# Side-chain substitutions in a minibinder against HmoA

The target was the heme-degrading monooxygenase HmoA from *Thermosporothrix*.

Target sequence: MFIMQASFEVARQFEDRMQAKYRKDREAIKEAEGNIAYECWRREHDTTVEYVFVSKWEQEADFKKWISRDAHKQEHREQIQRRRAGEDDGFSVKKVLHSFELFV

Starting minibinder: GREREELARLPDGVLVRERTVDGNIVTERYTTESRRGESVVIIRRRLNEPPPSVEDLKNLLLYAAPDEEDVVREAIRRLQ

The predicted pose of the binder on its target:
Amino acid sequence: MFIMQASFEVARQFEDRMQAKYRKDREAIKEAEGNIAYECWRREHDTTVEYVFVSKWEQEADFKKWISRDAHKQEHREQIQRRRAGEDDGFSVKKVLHSFELFV
Amino acid sequence: GREREELARLPDGVLVRERTVDGNIVTERYTTESRRGESVVIIRRRLNEPPPSVEDLKNLLLYAAPDEEDVVREAIRRLQ
Repeated sequence: MFIMQASFEVARQFEDRMQAKYRKDREAIKEAEGNIAYECWRREHDTTVEYVFVSKWEQEADFKKWISRDAHKQEHREQIQRRRAGEDDGFSVKKVLHSFELFV
Repeated sequence: GREREELARLPDGVLVRERTVDGNIVTERYTTESRRGESVVIIRRRLNEPPPSVEDLKNLLLYAAPDEEDVVREAIRRLQ
């Protein structure tokens, strides 16, 4: 079993963006082959909020296929196009990705 | 051993790799930084395991830092 932990830390004013990301990804991942589970953890800090998206997969190859899919790549291009259009609202995110194996 | 290497630097972003070997465990920390924030990818493996392929690394870095595509692709070009 392969586990991906993706931590996203944002200023409190941008929390809704993380919640919207979770709702969208939660639906999309239901169609991902080899996905076992997907959940989101939330923790407050002094001025920021941390969202941790945890996905569990039968194999690492299933996760690699998930992040390489055309739908995921299309989302990347749309985000880049918005930023290149000069729409800077001060949004900033700190992301940390860790992978794990299930210990049995 | 600890090693730090700047893999790419563009006007709008920088990507750095830090590599640490502790016994038989290699930890590679990829940090992408810009005015849009910071993305850190941490890869742990055993010394006798092959590193991720350049294609796998690219996909992981783009997943972590989608807003920093130019600096990620430049770093990948230099690793090839």

All structures and binding effects here were computed rather than measured, and they may be mistaken.

## 1. Variant V40E

Variant V40E had a predicted affinity similar to that of the starting design, the first template. In binder strand 4, V40 had formed backbone hydrogen bonds with target K95 and L97 and rested against V96. Glutamate kept only the bond to K95. These losses did not explain the unchanged ranking, and the template retained valine.

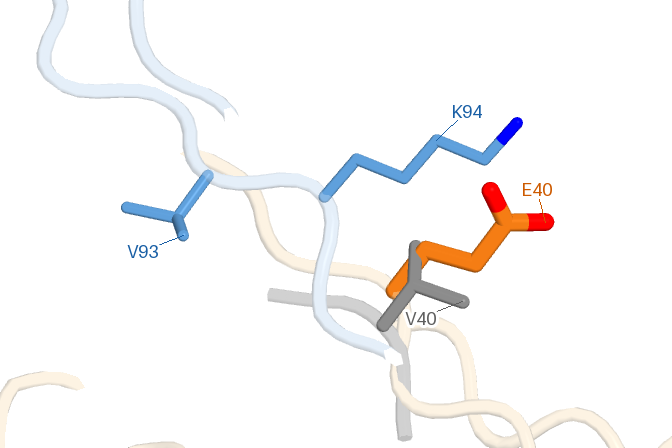
V40E near target V93 and K94, with the earlier binder overlaid on the new pose, the old side chain gray, the new one orange and target residues blue. In every panel, a dashed line is a polar contact in that particular model; the discussion ignores those that don't recur across predictions.

## 2. Variant P66E

With P66E, predicted binding improved. The binder's loop proline had lain against target H76, whereas glutamate only grazed I80 and K95. The binder shifted, and its R36 lost contacts with target S92 and R83. Separating two positively charged arginines may have helped, although no strong new contact explained the gain. This variant became the template.

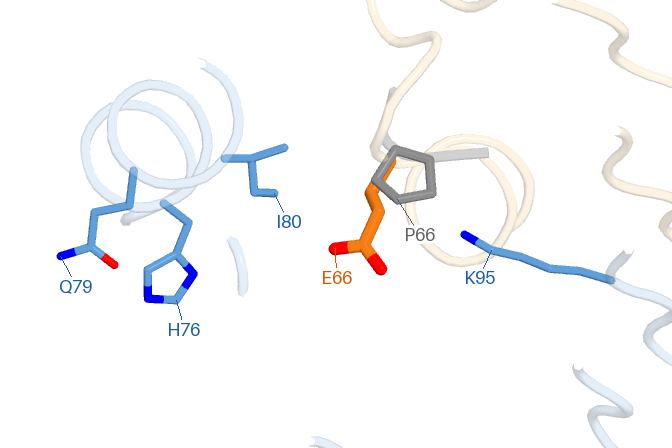
P66E with target H76, Q79, I80 and K95.

## 3. Variant S39I

S39I, applied to this template, yielded a looser predicted binder. Serine in strand 4 had fitted against target K95, which the larger isoleucine scarcely reached. Binder R36 lost its backbone pairing with target V93, and binder R29 approached the like-charged target K94. These changes apparently outweighed new contacts from binder A65 and E66, and serine was kept.

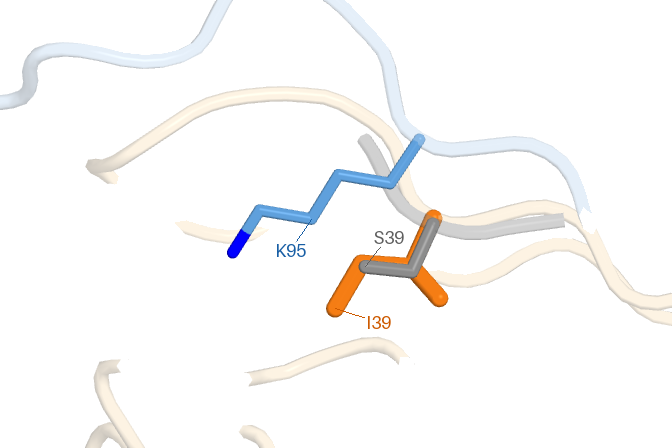
S39I beside target K95.

## 4. Variant R35F/G37Q/L62F

Benchmarked against the template, R35F/G37Q/L62F ranked far lower for predicted binding. In the binder, loop residue R35 and helix 1 residue L62 had lacked stable target contacts, and G37 had only brushed target S92 and V93. The variant could not be placed reliably and was dropped. Losing a flexible glycine or adding aromatic bulk may have disturbed the binder's shape.

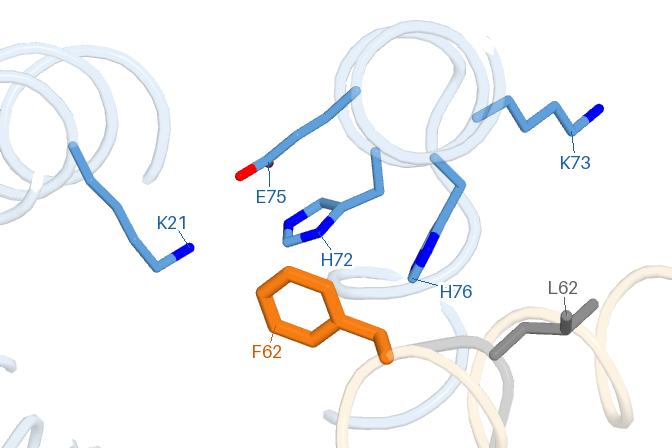
L62F with target K21, H72, K73, E75 and H76.

## 5. Variant R35P/V41Y/D67E

Variant R35P/V41Y/D67E had a higher predicted affinity than the template. In strand 4, tyrosine preserved valine's contact with target L97 and also reached M4, plausibly covering more nonpolar surface. In the binder's loops, P35 made no lasting contact, while position 67 exchanged a backbone hydrogen bond to target R84 for packing against Q79.

The pose shifted, giving binder E66 a backbone hydrogen bond to target H76 and returning binder R36 to target R83. No substitution could be credited alone, and all three entered the template.

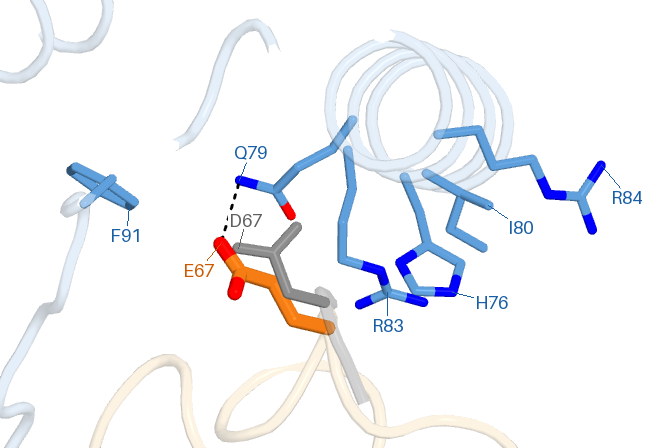
D67E with target H76, Q79, I80, R83, R84 and F91.

## 6. Variant E38V

In the case of E38V, predicted binding was essentially unaffected. This strand 4 position paired with target V93 and K95 through its backbone, which valine could do as well as glutamate. Binder E66 lost its bond to target H76 at no evident cost. The template kept E38.

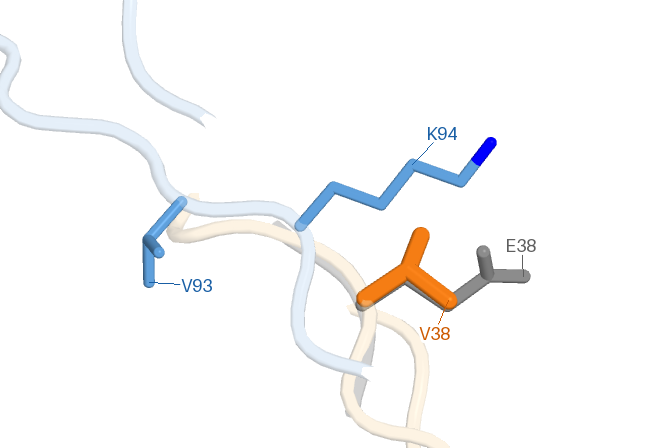
E38V beside target V93 and K94.

## 7. Variant Y41V/Y63M/E66P

Together, Y41V, Y63M and E66P yielded a much looser binder in the model. Valine in strand 4 lost target M4, while methionine in helix 1 still touched target F63, I67 and L97. As the pose shifted, loop position 66 left target H76 for Q74 and E78. Removing two aromatic rings may have thinned the packing, but the effects were not separated. The template stood.

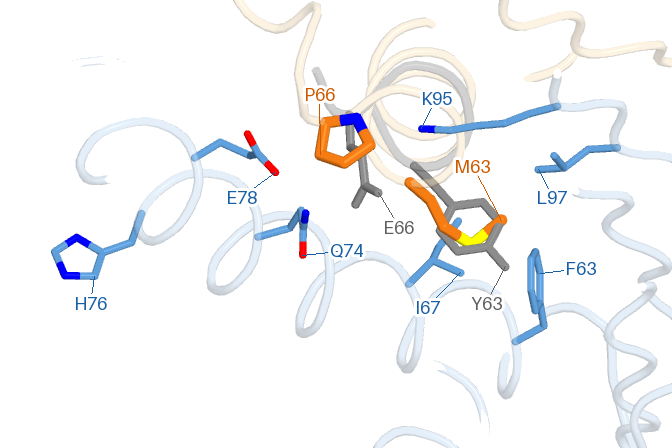
Y63M and E66P with target F63, I67, Q74, H76, E78, K95 and L97.

## 8. Variant Y63D

Compared with the template, Y63D ranked far lower for predicted binding. The helix 1 tyrosine had nestled against target F63, I67 and L97, whereas aspartate found no stable partner. The binder moved, and its A64 lost target K95 and L97. A short, charged side chain probably could not replace a ring on this hydrophobic patch, and Y63 was retained.

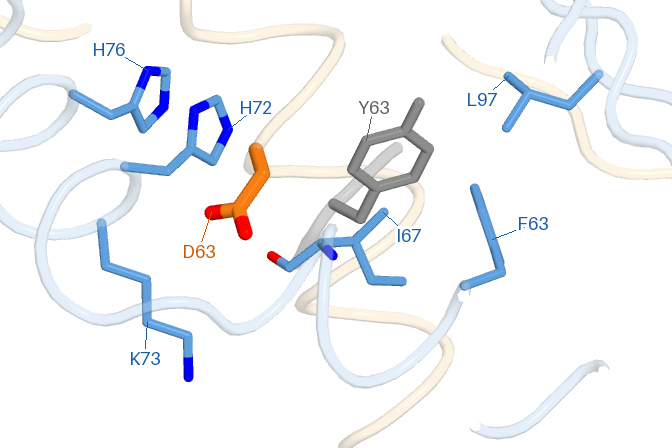
Y63D with target F63, I67, H72, K73, H76 and L97.

## 9. Variant A64K/E66D

Variant A64K/E66D had a far lower computed affinity than the template. Alanine in helix 1 had sat against target L97 and made a backbone hydrogen bond to K95; lysine lay against Q74 instead. Loop position 66 lost target H76 and merely skimmed R17. Binder Y63 also left target F63 and I67, suggesting that lysine was too large for alanine's place. Neither substitution was kept.

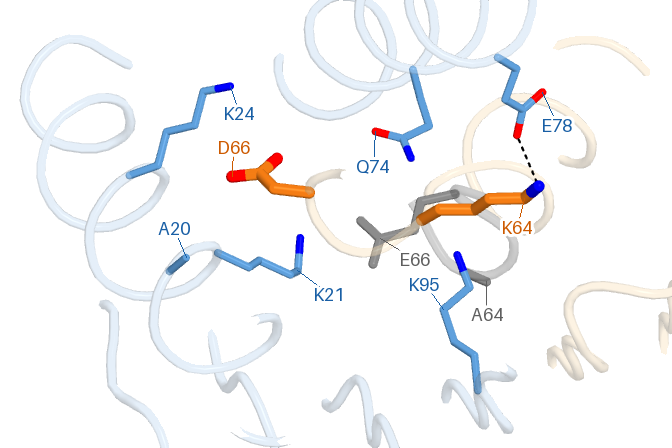
A64K and E66D with target A20, K21, K24, Q74, E78 and K95, the earlier binder overlaid on the new pose.

## 10. Variant E66N/E69Q

With E66N and E69Q, predicted binding suffered greatly. Binder E66 in the loop and E69 in helix 2 had both hydrogen-bonded to target H76. Neither neutral amide held a target contact, and the binder adopted a different pose. Negative charge here may have helped to orient it. Both glutamates stayed in the template.

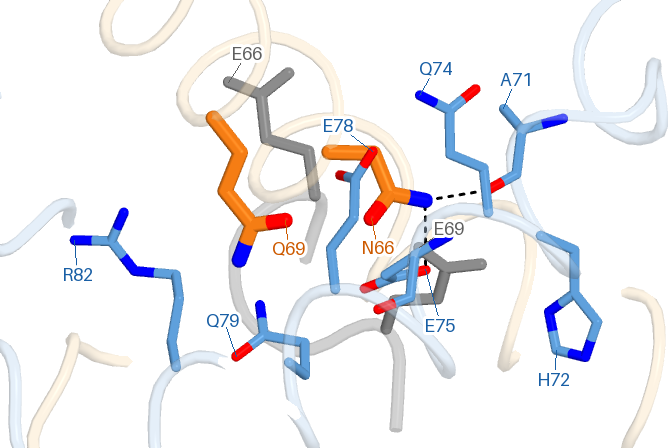
E66N and E69Q near target H72, Q74, E75, E78 and R82, the earlier binder overlaid on the new pose.

## 11. Variant E38Y/E67D

E38Y and E67D, applied to the template, gave a weaker predicted binder. Tyrosine preserved the strand 4 backbone bonds to target V93 and K95 and added packing against K94. The shorter loop aspartate traded target Q79 for salt bridges with R83 and K95. These seemingly favorable contacts did not explain the decline, and the pair was discarded.

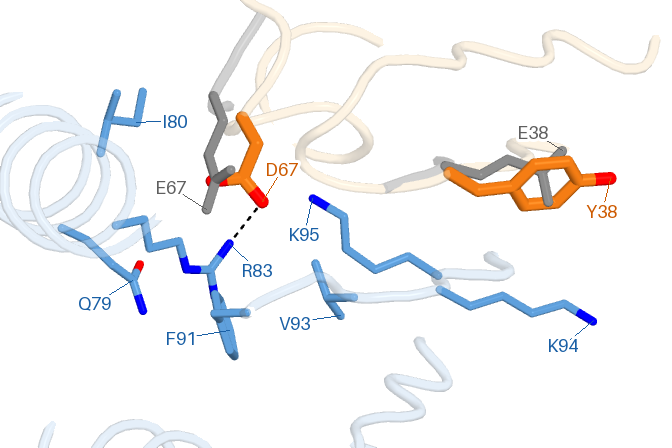
E38Y and E67D with target Q79, R83, V93, K94 and K95.

## 12. Variant S39I

Benchmarked against the current template, S39I ranked far lower for predicted binding. This time isoleucine maintained the contact with target K95, but the binder shifted and its Y63 lost target F63 and L97. Both tests suggested that a bulky, branched residue at this strand position disturbed contacts elsewhere. Serine again remained.

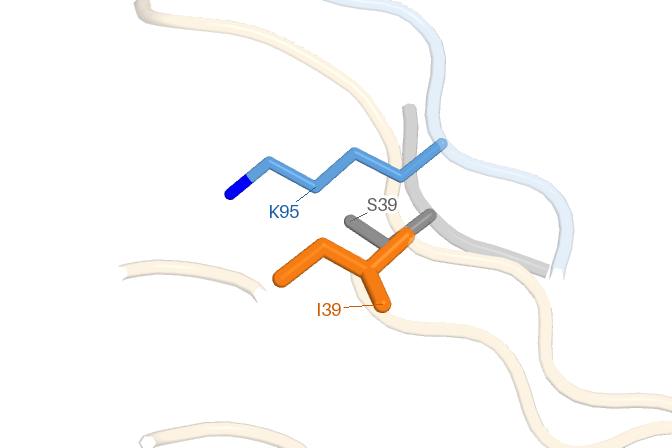
S39I next to target K95.

## 13. Variant V40I/E66P

Variant V40I/E66P had a higher predicted affinity than the template. Isoleucine preserved the strand's backbone bonds to target K95 and L97 and its nonpolar contact with V96. The restored loop proline rested against target Q74, replacing glutamate's bond to H76. Binder N59, L62 and Y63 gained contacts with target S68, A71 and M4, respectively, and binder R36 left the like-charged target R83.

The gain may have come from this broader helix 1 packing, though neither substitution was isolated. Since replacing P66 had helped earlier, its value probably depended on the surrounding sequence. Both substitutions were carried forward.

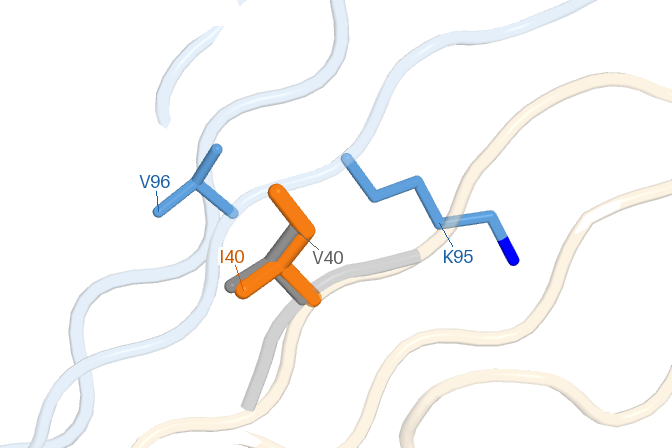
V40I beside target K95 and V96.

## 14. Variant D70Q/R73K

Under D70Q and R73K, modelled binding suffered severely. In helix 2, D70 had formed a salt bridge with target R82, and R73 another with target E75. Both vanished as the pose shifted. Glutamine lacked the charge, and lysine may have lacked arginine's reach and hydrogen-bonding geometry. The template was unchanged.

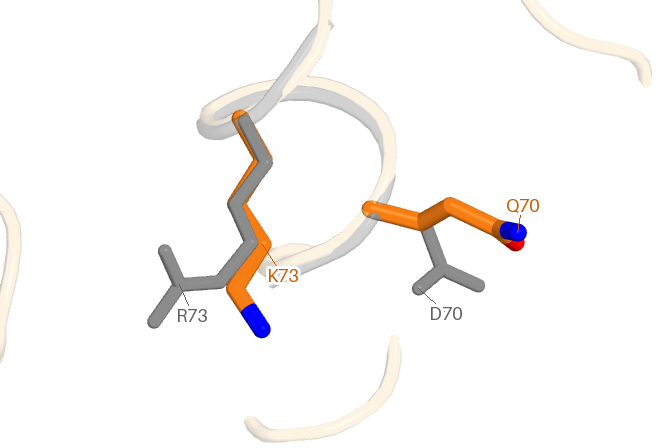
D70Q and R73K, the earlier binder overlaid on the new pose, with no target residue near enough to draw.

## 15. Variant E38G/I42L/E69V

Introducing E38G, I42L and E69V yielded a far looser predicted binder. In strand 4, E38 had paired with target V93 and K95, while I42 had paired with L97 and touched H98. Helix 2 residue E69 had formed a salt bridge with target R82. No reliable pose emerged, so a glycine-destabilized strand or the missing charge remained only possible causes. None was adopted.

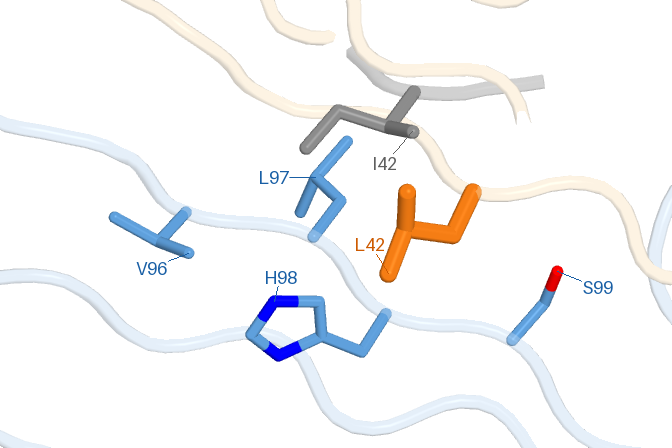
I42L with target V96, L97, H98 and S99.

## 16. Variant P66Y

Set against the template, P66Y ranked far lower for predicted binding. Proline had touched target Q74, but tyrosine made no persistent contact. In the shifted pose, binder L62 lost target A71, and binder Y63 lost target M4 and F63. Because glutamate had been accepted in this loop, tyrosine's bulk seemed a likelier cause than the loss of proline alone. P66 was kept.

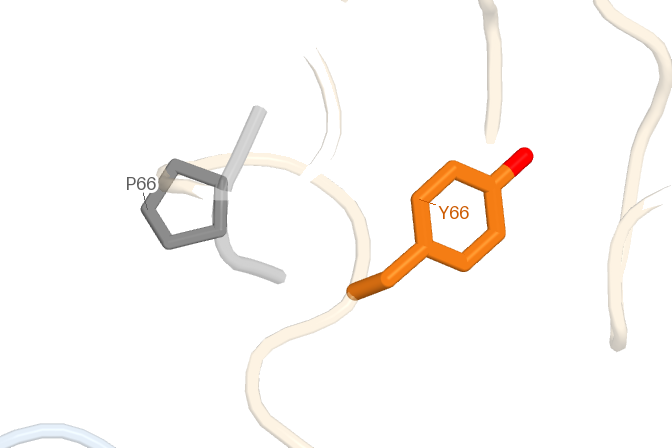
P66Y, the earlier binder overlaid on the new pose, with no target residue within drawing range.

## 17. Variant Y63V/D70L

Variant Y63V/D70L had a much lower predicted affinity than the template. Valine in helix 1 still touched target I67 and L97 and gained a backbone hydrogen bond to K95, but no longer reached M4 or F63. Leucine in helix 2 could not form the salt bridge with target R82. Either loss could have contributed, and the template stood.

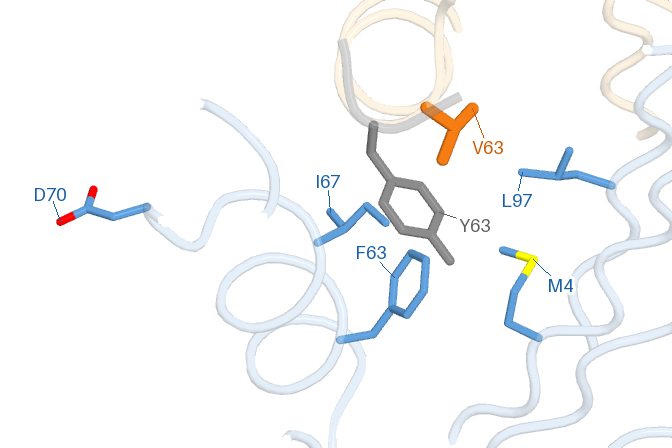
Y63V with target M4, F63, I67, D70 and L97.

## 18. Variant N59M/E67W

With N59M and E67W, predicted binding fell sharply. N59 in helix 1 had lain against target I67 and S68, and loop residue E67 had formed a salt bridge with target K95. Tryptophan could not supply that charge, but the variant's placement was too uncertain to establish a cause. Neither substitution was kept.

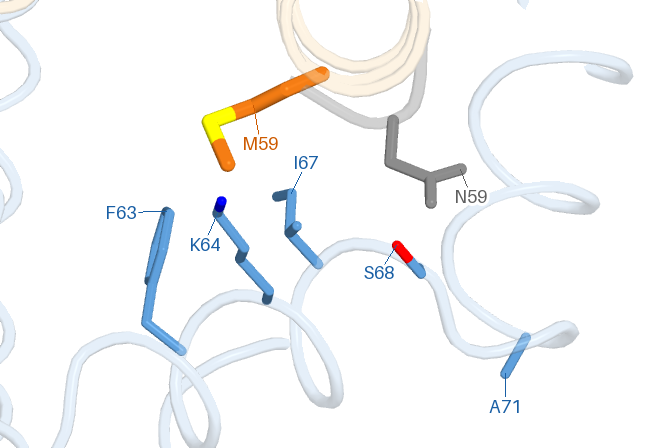
N59M with target F63, K64, I67, S68 and A71.

## The final design

Variant 13 was the best overall, with a confidently modelled interface and far better predicted binding than the start. It carried R35P, V40I, V41Y and D67E, position 66 having returned to proline.

Final sequence: GREREELARLPDGVLVRERTVDGNIVTERYTTESPRGESIYIIRRRLNEPPPSVEDLKNLLLYAAPEEEDVVREAIRRLQ

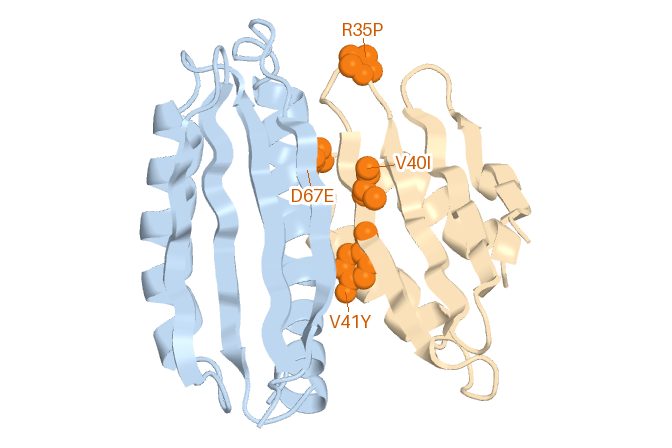
The final complex, with the target pale blue, the binder pale orange and side chains that differ from the start as orange spheres.

## What the predictions favored

The predictions favored a binder whose residues 36, 38, 40 and 42 paired through the backbone with target V93, K95 and L97. Position 38 accepted glutamate or valine, whereas 39 preferred small serine to isoleucine. The best design placed isoleucines at 40 and 42 against target V96 and H98, and tyrosine at 41 against M4 and L97.

In helix 1, they favored a large aromatic residue at 63, spanning target M4, F63, I67 and L97, beside a small alanine at 64. Complementary charges surrounded this hydrophobic center: binder D56 met target K64, binder E67 met target K95, binder E69 and D70 met target R82, and binder R73 met target E75. Loop position 66 suited proline or glutamate, depending on context.

The clearest changes to avoid, each predicted to weaken binding on its own, were isoleucine at 39, aspartate at 63 and tyrosine at 66. The predictions also disfavored enlarging A64 or removing the negative charge at 67, 69 or 70, although that evidence came only from combined substitutions.